# Designing a minibinder against an HxlR-type helix-turn-helix protein

The target was an HTH hxlR-type domain-containing protein from Actinomycetes, or possibly one domain of it. Its binding site combined exposed strand edges with neighbouring helices and loops.

Target sequence: MSGQRTYRQNCGLARALDVLGERWTILVVRELCMGPRRYKDLLEALPGIGTNMLAARLKTLESSKVIRSVVLPQPASTRAYELTDLGAKLRPILGQLGVWGFQLDVPIDDDAESRASWLMQAMLATADPAEAAALDAIVEVRAGTELMWIKADSGGVDLRCGTAGVGPDLVIDTDLPTFIALAFGGLSPTQAVKNGALRVGGNRKLLSKFFHAFRIRRPSSH

Starting 66-residue minibinder: SKLEEIRDLAKEFGEKKGYHVQFFYDPIYNARIIYYSKNGEYYLHVAFTPDLAIKWLKRKINSPND

In silico complex, binder last:
Amino acid sequence: MSGQRTYRQNCGLARALDVLGERWTILVVRELCMGPRRYKDLLEALPGIGTNMLAARLKTLESSKVIRSVVLPQPASTRAYELTDLGAKLRPILGQLGVWGFQLDVPIDDDAESRASWLMQAMLATADPAEAAALDAIVEVRAGTELMWIKADSGGVDLRCGTAGVGPDLVIDTDLPTFIALAFGGLSPTQAVKNGALRVGGNRKLLSKFFHAFRIRRPSSH
Amino acid sequence: SKLEEIRDLAKEFGEKKGYHVQFFYDPIYNARIIYYSKNGEYYLHVAFTPDLAIKWLKRKINSPND
Repeated sequence: MSGQRTYRQNCGLARALDVLGERWTILVVRELCMGPRRYKDLLEALPGIGTNMLAARLKTLESSKVIRSVVLPQPASTRAYELTDLGAKLRPILGQLGVWGFQLDVPIDDDAESRASWLMQAMLATADPAEAAALDAIVEVRAGTELMWIKADSGGVDLRCGTAGVGPDLVIDTDLPTFIALAFGGLSPTQAVKNGALRVGGNRKLLSKFFHAFRIRRPSSH
Repeated sequence: SKLEEIRDLAKEFGEKKGYHVQFFYDPIYNARIIYYSKNGEYYLHVAFTPDLAIKWLKRKINSPND
């Protein structure tokens, strides 16, 4: 055998779990959904994972052709990991799993690791195209430890994670529980500002438009 | 197909502008996601129709700005 445990079941779900079912594995894939990552980047994004554990997860994912090693052209000869075409098919599946996970009745742990970028990807993918185009603005989002720059106009949406953008029309500063509530439509932006849970700079008229355009919407469940 | 055209344009964009580029289609949200990176900087563009993705990529390929 390849040195990994299997369920030995001729079932697509069981075969997926043979690759993805070990602790940390799905979270490694989540990080690669944001593009190529160096080994060091993955260690930093997954506090508490050990180097031996991360190496083992990457080996399994690579041997199963979910990820591959690449050499990035810039900076010169930087080695990284990225999703293959097979691995990229997990992207919408993980998004749905994340939306389902937020439906669990588990209190938000203020001490737990939180990243606004995980939520922003879902917001961007579910955005209302007409309302995103009508925003015609640059929005800077500060949520937890994340800094993101978002440009939305008639051409689509541009996102930069972890890097400050230039020239924002609107600046949003909040914590992750507030951001989650706003993203799912359970809290109005106006009330969040009044409560002091959301701080806003720039053109305040864009605030409600931003959250209305980028609410997380369930896929049609009819 | 337009997905094939987008993949070809994404490759051309990467080659001409020096980016590492990946294209993903998300069928649940009907989104064309273009991830691109250079100099340790990471960017993402989301286009909600195939024609918008094609237009965006052609603009990036033909732009004098990096």

All structures and binding effects described here were computed, and none was measured.

Initially, the binder's first strand lay against target Glu82, Ala88 and Pro92, and its second strand touched target Met34. In its third strand, Leu44 and Val46 made backbone hydrogen bonds with target Leu159 and Val157. Each trial modified the best design so far, called the reference, and was compared with it.

## Trial 1: Asp26→Glu and Phe48→Asn

Together, Asp26→Glu and Phe48→Asn were predicted to impair binding severely. Binder Asp26, in the first strand, had rested on target Pro92, and loop residue Phe48 on target Ala127, Pro129 and Val157. The variant could not be placed reliably. A polar asparagine probably suited that nonpolar patch poorly, although either change could have been responsible.

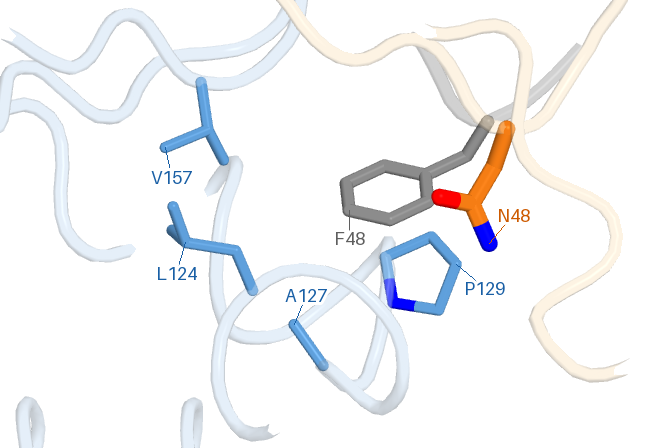
Phe48→Asn overlaid on the reference pose, with the old side chain gray, the new one orange and target Ala127, Pro129 and Val157 blue. Each close-up shows one of several predicted models, with close polar atoms joined by dashes; some don't hold up in repeat predictions, and the text doesn't count them.

## Trial 2: Asp26→His

Asp26→His alone came out far behind in the prediction, with no trustworthy binding arrangement. The space beside target Pro92 may have favored aspartate's small size or negative charge over a histidine ring.

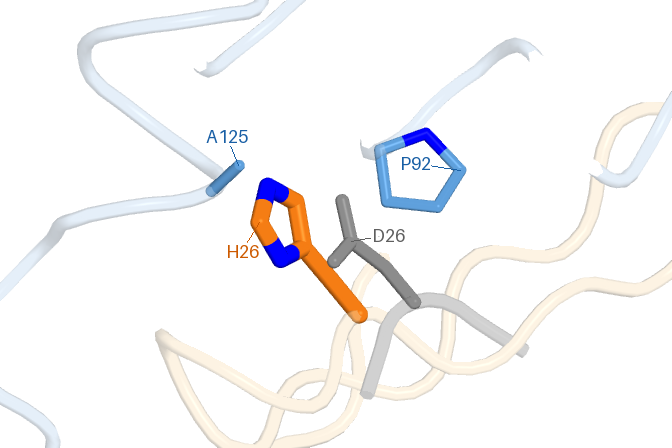
Asp26→His beside target Pro92 and Ala125.

## Trial 3: Ile33→Tyr and Asn39→Gly

The pair Ile33→Tyr and Asn39→Gly was predicted to improve binding. In the binder's second strand, Ile33 had only grazed target Arg91, whereas the longer tyrosine lay against both Arg91 and Ala125. Binder loop residue Asn39 had touched and hydrogen-bonded to target Gln74; glycine bonded to it backbone to backbone. Binder Tyr42 also gained contact with target Arg37. Fuller packing or a more pliable loop could explain the gain, and both changes entered the reference.

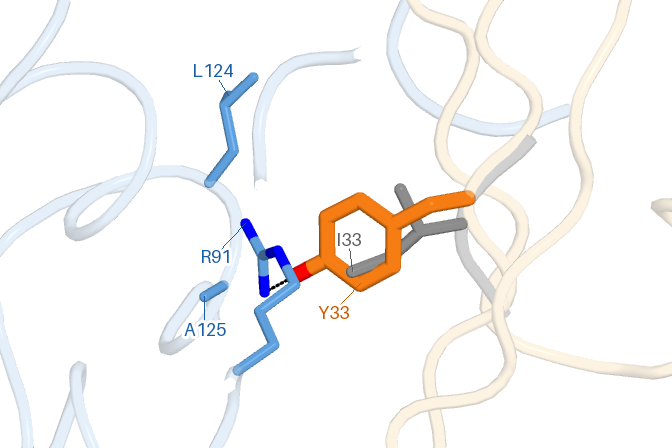
Ile33→Tyr with target Arg91, Leu124 and Ala125.

## Trial 4: Tyr19→Arg and Phe24→Gln

Tyr19→Arg with Phe24→Gln was predicted to be neutral. Binder loop position 19 only brushed target Pro73 with either side chain. In the first strand, Phe24 had contacted target Leu83 and Ala88; glutamine kept Ala88 and hydrogen-bonded to target Arg91, perhaps offsetting the lost packing. Binder Tyr29 and Tyr42 gained contacts too, but the reference stayed as it was.

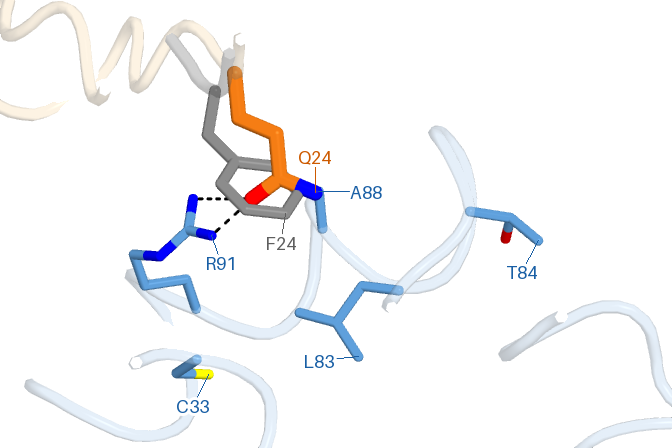
Phe24→Gln near target Leu83, Ala88 and Arg91.

## Trial 5: His20→Arg

His20→Arg was predicted to be harmful. This first-strand histidine had nestled among target Pro36, Val70, Leu72 and Pro73 while hydrogen-bonding to Glu82. Arginine retained only Val70, and binder Gln22 also lost its hydrogen bond to target Glu82. The compact ring's fit apparently mattered more than a positive charge near that glutamate.

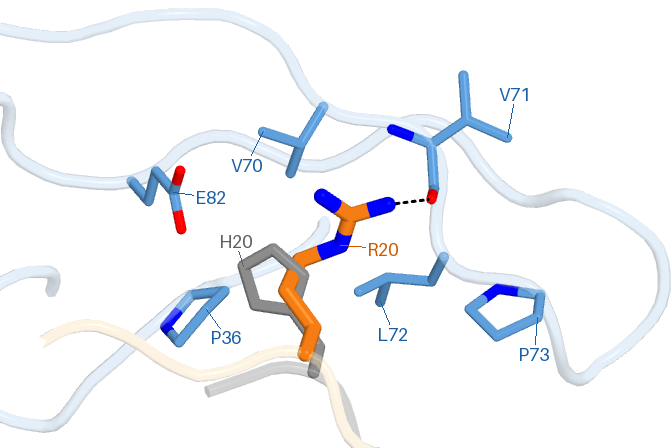
His20→Arg among target Pro36, Val70, Leu72, Pro73 and Glu82.

## Trial 6: Gln22→Asp and Gly39→Val

Combining Gln22→Asp with Gly39→Val was predicted to be strongly deleterious, and no dependable complex emerged. Binder Gln22, in the first strand, had hydrogen-bonded to target Glu82 and the Leu83 backbone. Aspartate may have been too short or repelled by the glutamate, while valine may have strained the loop that bonded to target Gln74.

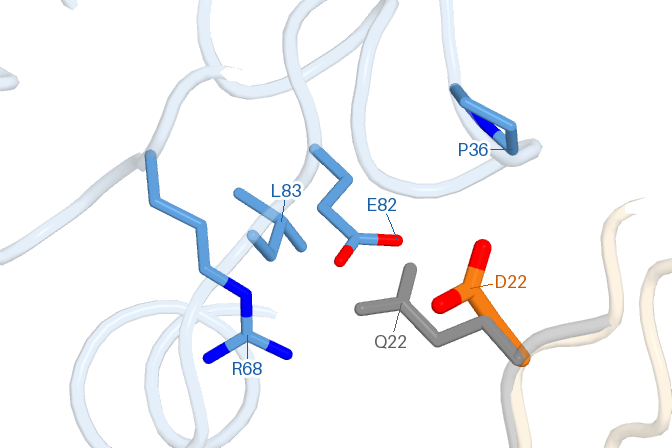
Gln22→Asp overlaid on the reference pose near target Glu82 and Leu83.

## Trial 7: Ile28→Leu and Leu44→Phe

With Ile28→Leu and Leu44→Phe, the design came out far behind in the prediction, its placement uncertain. Binder loop residue Ile28 had touched target Pro219, and Leu44 had both packed and paired with target Leu159. A bulky ring may have disturbed that strand pairing, though its effect was not isolated.

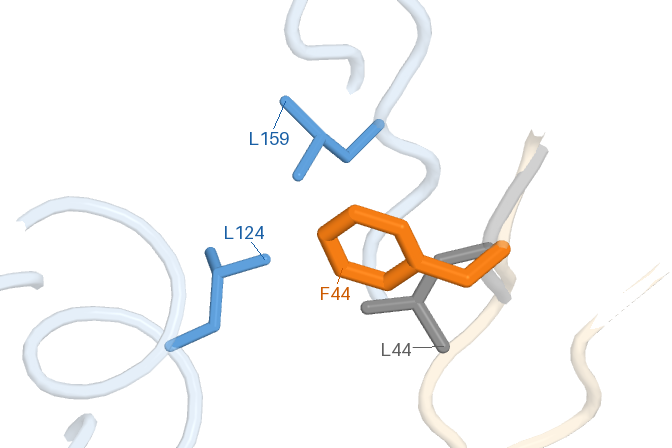
Leu44→Phe overlaid on the reference pose beside target Leu124 and Leu159.

## Trial 8: Phe48→Leu and Leu52→Val

Phe48→Leu plus Leu52→Val was predicted to impair binding greatly, leaving no reliable contacts to inspect. Binder Leu52, in the second helix, had merely skimmed target Ser154 and Gly155. Losing the Phe48 ring from target Ala127, Pro129 and Val157 therefore seemed the likelier cause, even though leucine was also hydrophobic.

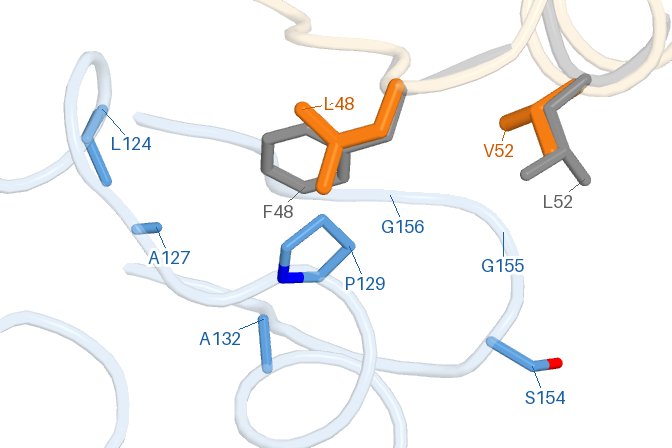
Phe48→Leu and Leu52→Val overlaid on the reference pose near target Ala127, Pro129, Ser154 and Gly155.

## Trial 9: Asp26→Phe and Leu44→Phe

Introducing Asp26→Phe and Leu44→Phe was predicted to be very harmful. Both enlarged side chains that already touched the target, at Pro92 and Leu159 respectively. Crowding was plausible at either site, but the modelled complex was too uncertain to show it.

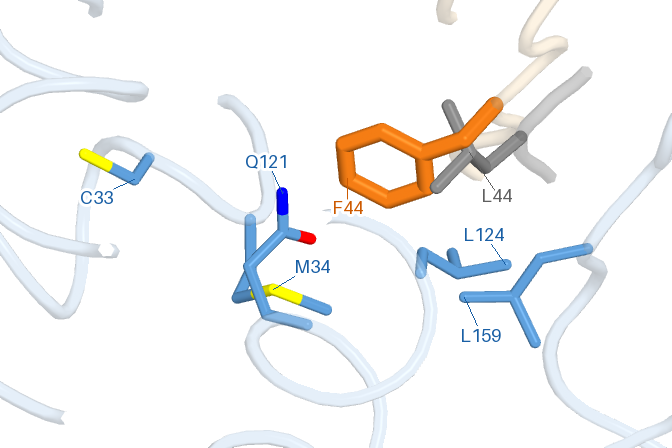
Leu44→Phe with target Met34, Leu124 and Leu159.

## Trial 10: His20→Ser and Tyr35→Gln

The variant carrying His20→Ser and Tyr35→Gln came out far behind in the prediction and lacked a well-defined position. Binder Tyr35, in the second strand, had lain against target Cys33 and Met34, hydrogen-bonding to the Cys33 backbone and Gln121. Glutamine lacked its broad aromatic face, and serine was probably too small to fill the space His20 had occupied.

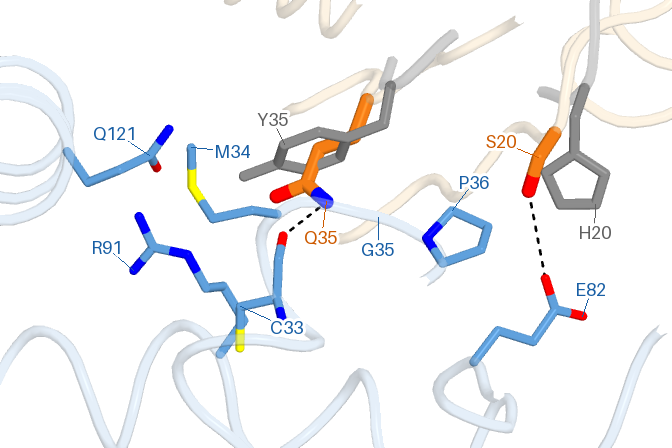
Tyr35→Gln and His20→Ser with target Cys33, Met34, Pro36, Glu82 and Gln121.

## Trial 11: His20→Ser and Ile28→Asp

His20→Ser, now with Ile28→Asp, was predicted to be highly deleterious, again without a credible complex. Besides removing the histidine ring, this pair put a charge where isoleucine had met nonpolar target Pro219. Serine was never tried alone, so its share remained unclear.

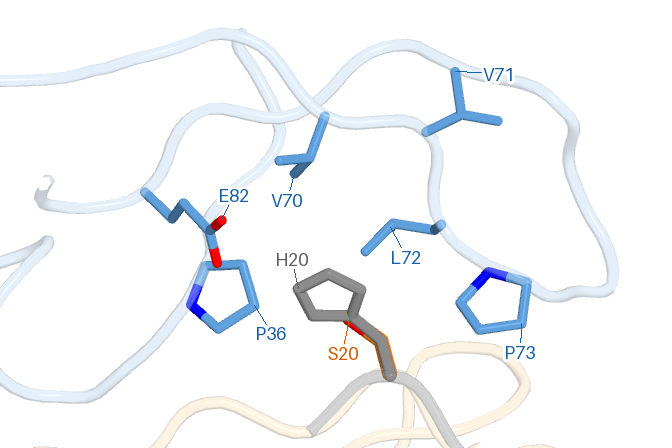
His20→Ser overlaid on the reference pose among target Pro36, Val70, Leu72 and Glu82.

## Trial 12: Tyr33→Phe and Tyr42→Gly

Tyr33→Phe and Tyr42→Gly were jointly predicted to impair binding. Phenylalanine preserved the packing against target Arg91 and Ala125. In the third strand, glycine gave up Tyr42's contacts with target Pro36 and Arg37 and scarcely reached Arg160, making it the more probable cause. Elsewhere, binder Phe24 gained contact with target Pro92, while binder Gln22 lost its hydrogen bond to target Glu82.

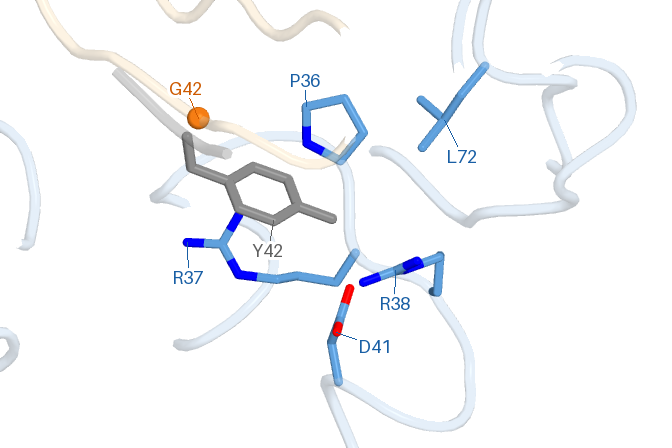
Tyr42→Gly near target Pro36 and Arg37.

## Trial 13: Gly39→Tyr and Leu44→Trp

Gly39→Tyr alongside Leu44→Trp was predicted to be severely harmful, and the binder could not be positioned with confidence. Both original residues had made backbone hydrogen bonds, to target Gln74 and Leu159 respectively. Large rings may have prevented the close approach those bonds required.

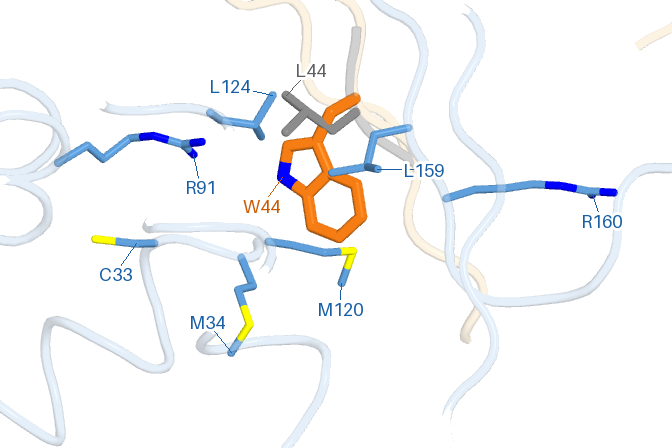
Leu44→Trp among target Met34, Met120, Leu124 and Leu159.

## Trial 14: Tyr42→Glu

On its own, Tyr42→Glu came out far behind in the prediction, yielding no convincing arrangement. The ring that had leaned on target Pro36 and Arg37 was gone. Despite the nearby arginines, a negative charge apparently could not replace that packing, and target Asp41 may have repelled it.

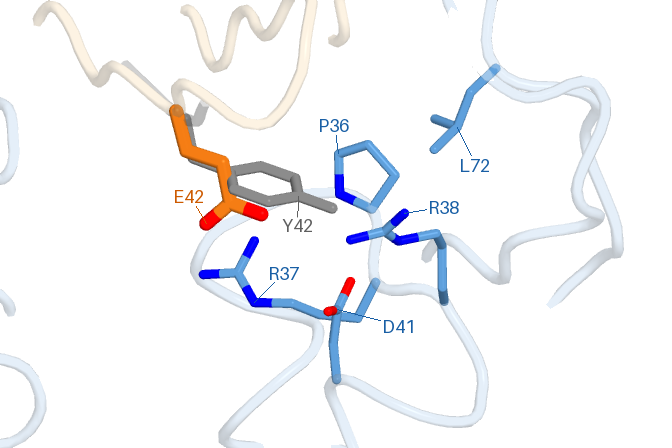
Tyr42→Glu overlaid on the reference pose near target Pro36, Arg37, Arg38 and Asp41.

## Trial 15: Ala31→Arg

Ala31→Arg was predicted to improve binding greatly and was carried forward. This second-strand alanine had made no consistent target contact. Arginine reached target Ala125 and hydrogen-bonded to the backbones of Leu124, Ala125 and Ala127, where a helix ended. Carbonyl oxygens exposed at a helix end suit a positively charged hydrogen-bond donor, which probably explained the gain. Binder Phe48 added contact with target Gly156, while binder Tyr35, Tyr42 and His45 lost packing against target Cys33, Arg37 and Asp158 respectively.

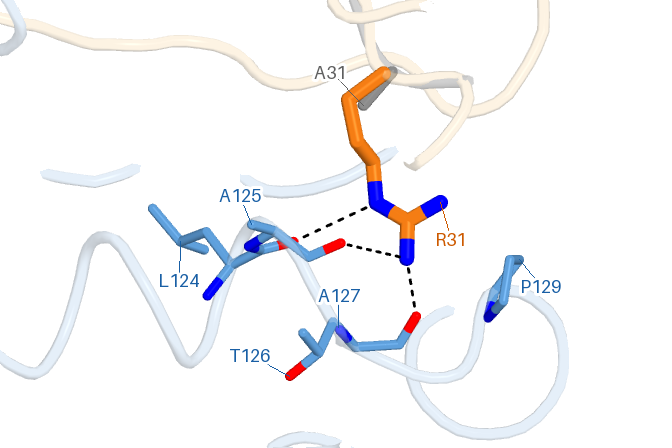
Ala31→Arg with target Leu124, Ala125, Thr126 and Ala127.

## The design with Ala31→Arg, Ile33→Tyr and Asn39→Gly

The best design carried these three changes. It came out far ahead of the start in the prediction, with a confidently modelled interface.

Final sequence: SKLEEIRDLAKEFGEKKGYHVQFFYDPIYNRRYIYYSKGGEYYLHVAFTPDLAIKWLKRKINSPND

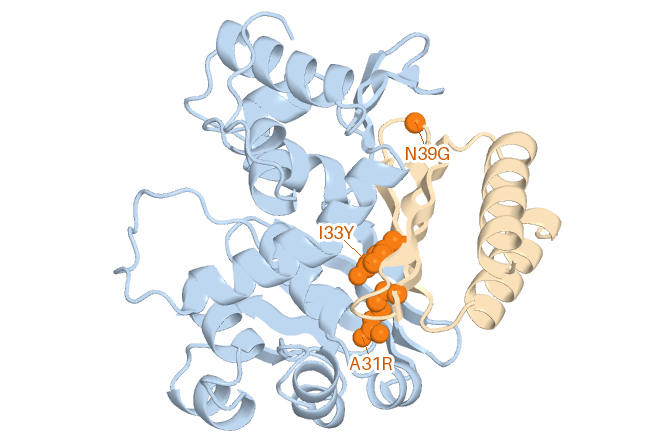
The final complex, with the target pale blue, the binder pale orange and the side chains changed from the start as orange spheres.

## What the target wanted from a binder

The predictions most clearly favored arginine at binder position 31, donating hydrogen bonds to the target backbone around Ala125. They also favored Tyr33, against target Arg91, together with Gly39, although that glycine was no longer among the final contacts.

The binder's third strand supplied backbone pairing through Leu44 and Val46, with His45 bonding to target Asp158. Around it, the favored design kept compact His20 and neutral, polar Gln22 by target Glu82, small Asp26 by target Pro92, and aromatic Tyr35 and Phe48 on nonpolar patches. Positions 19 and 24 tolerated a joint polar substitution.

Single changes argued against arginine at 20, histidine at 26 and glutamate at 42, even though Tyr42 dropped out of the final contacts. Less conclusively, since they came in paired changes, the predictions disfavored aromatic bulk at 44, larger residues at 39, acids at 22 or 28, and removing the rings at 35, 42 or 48.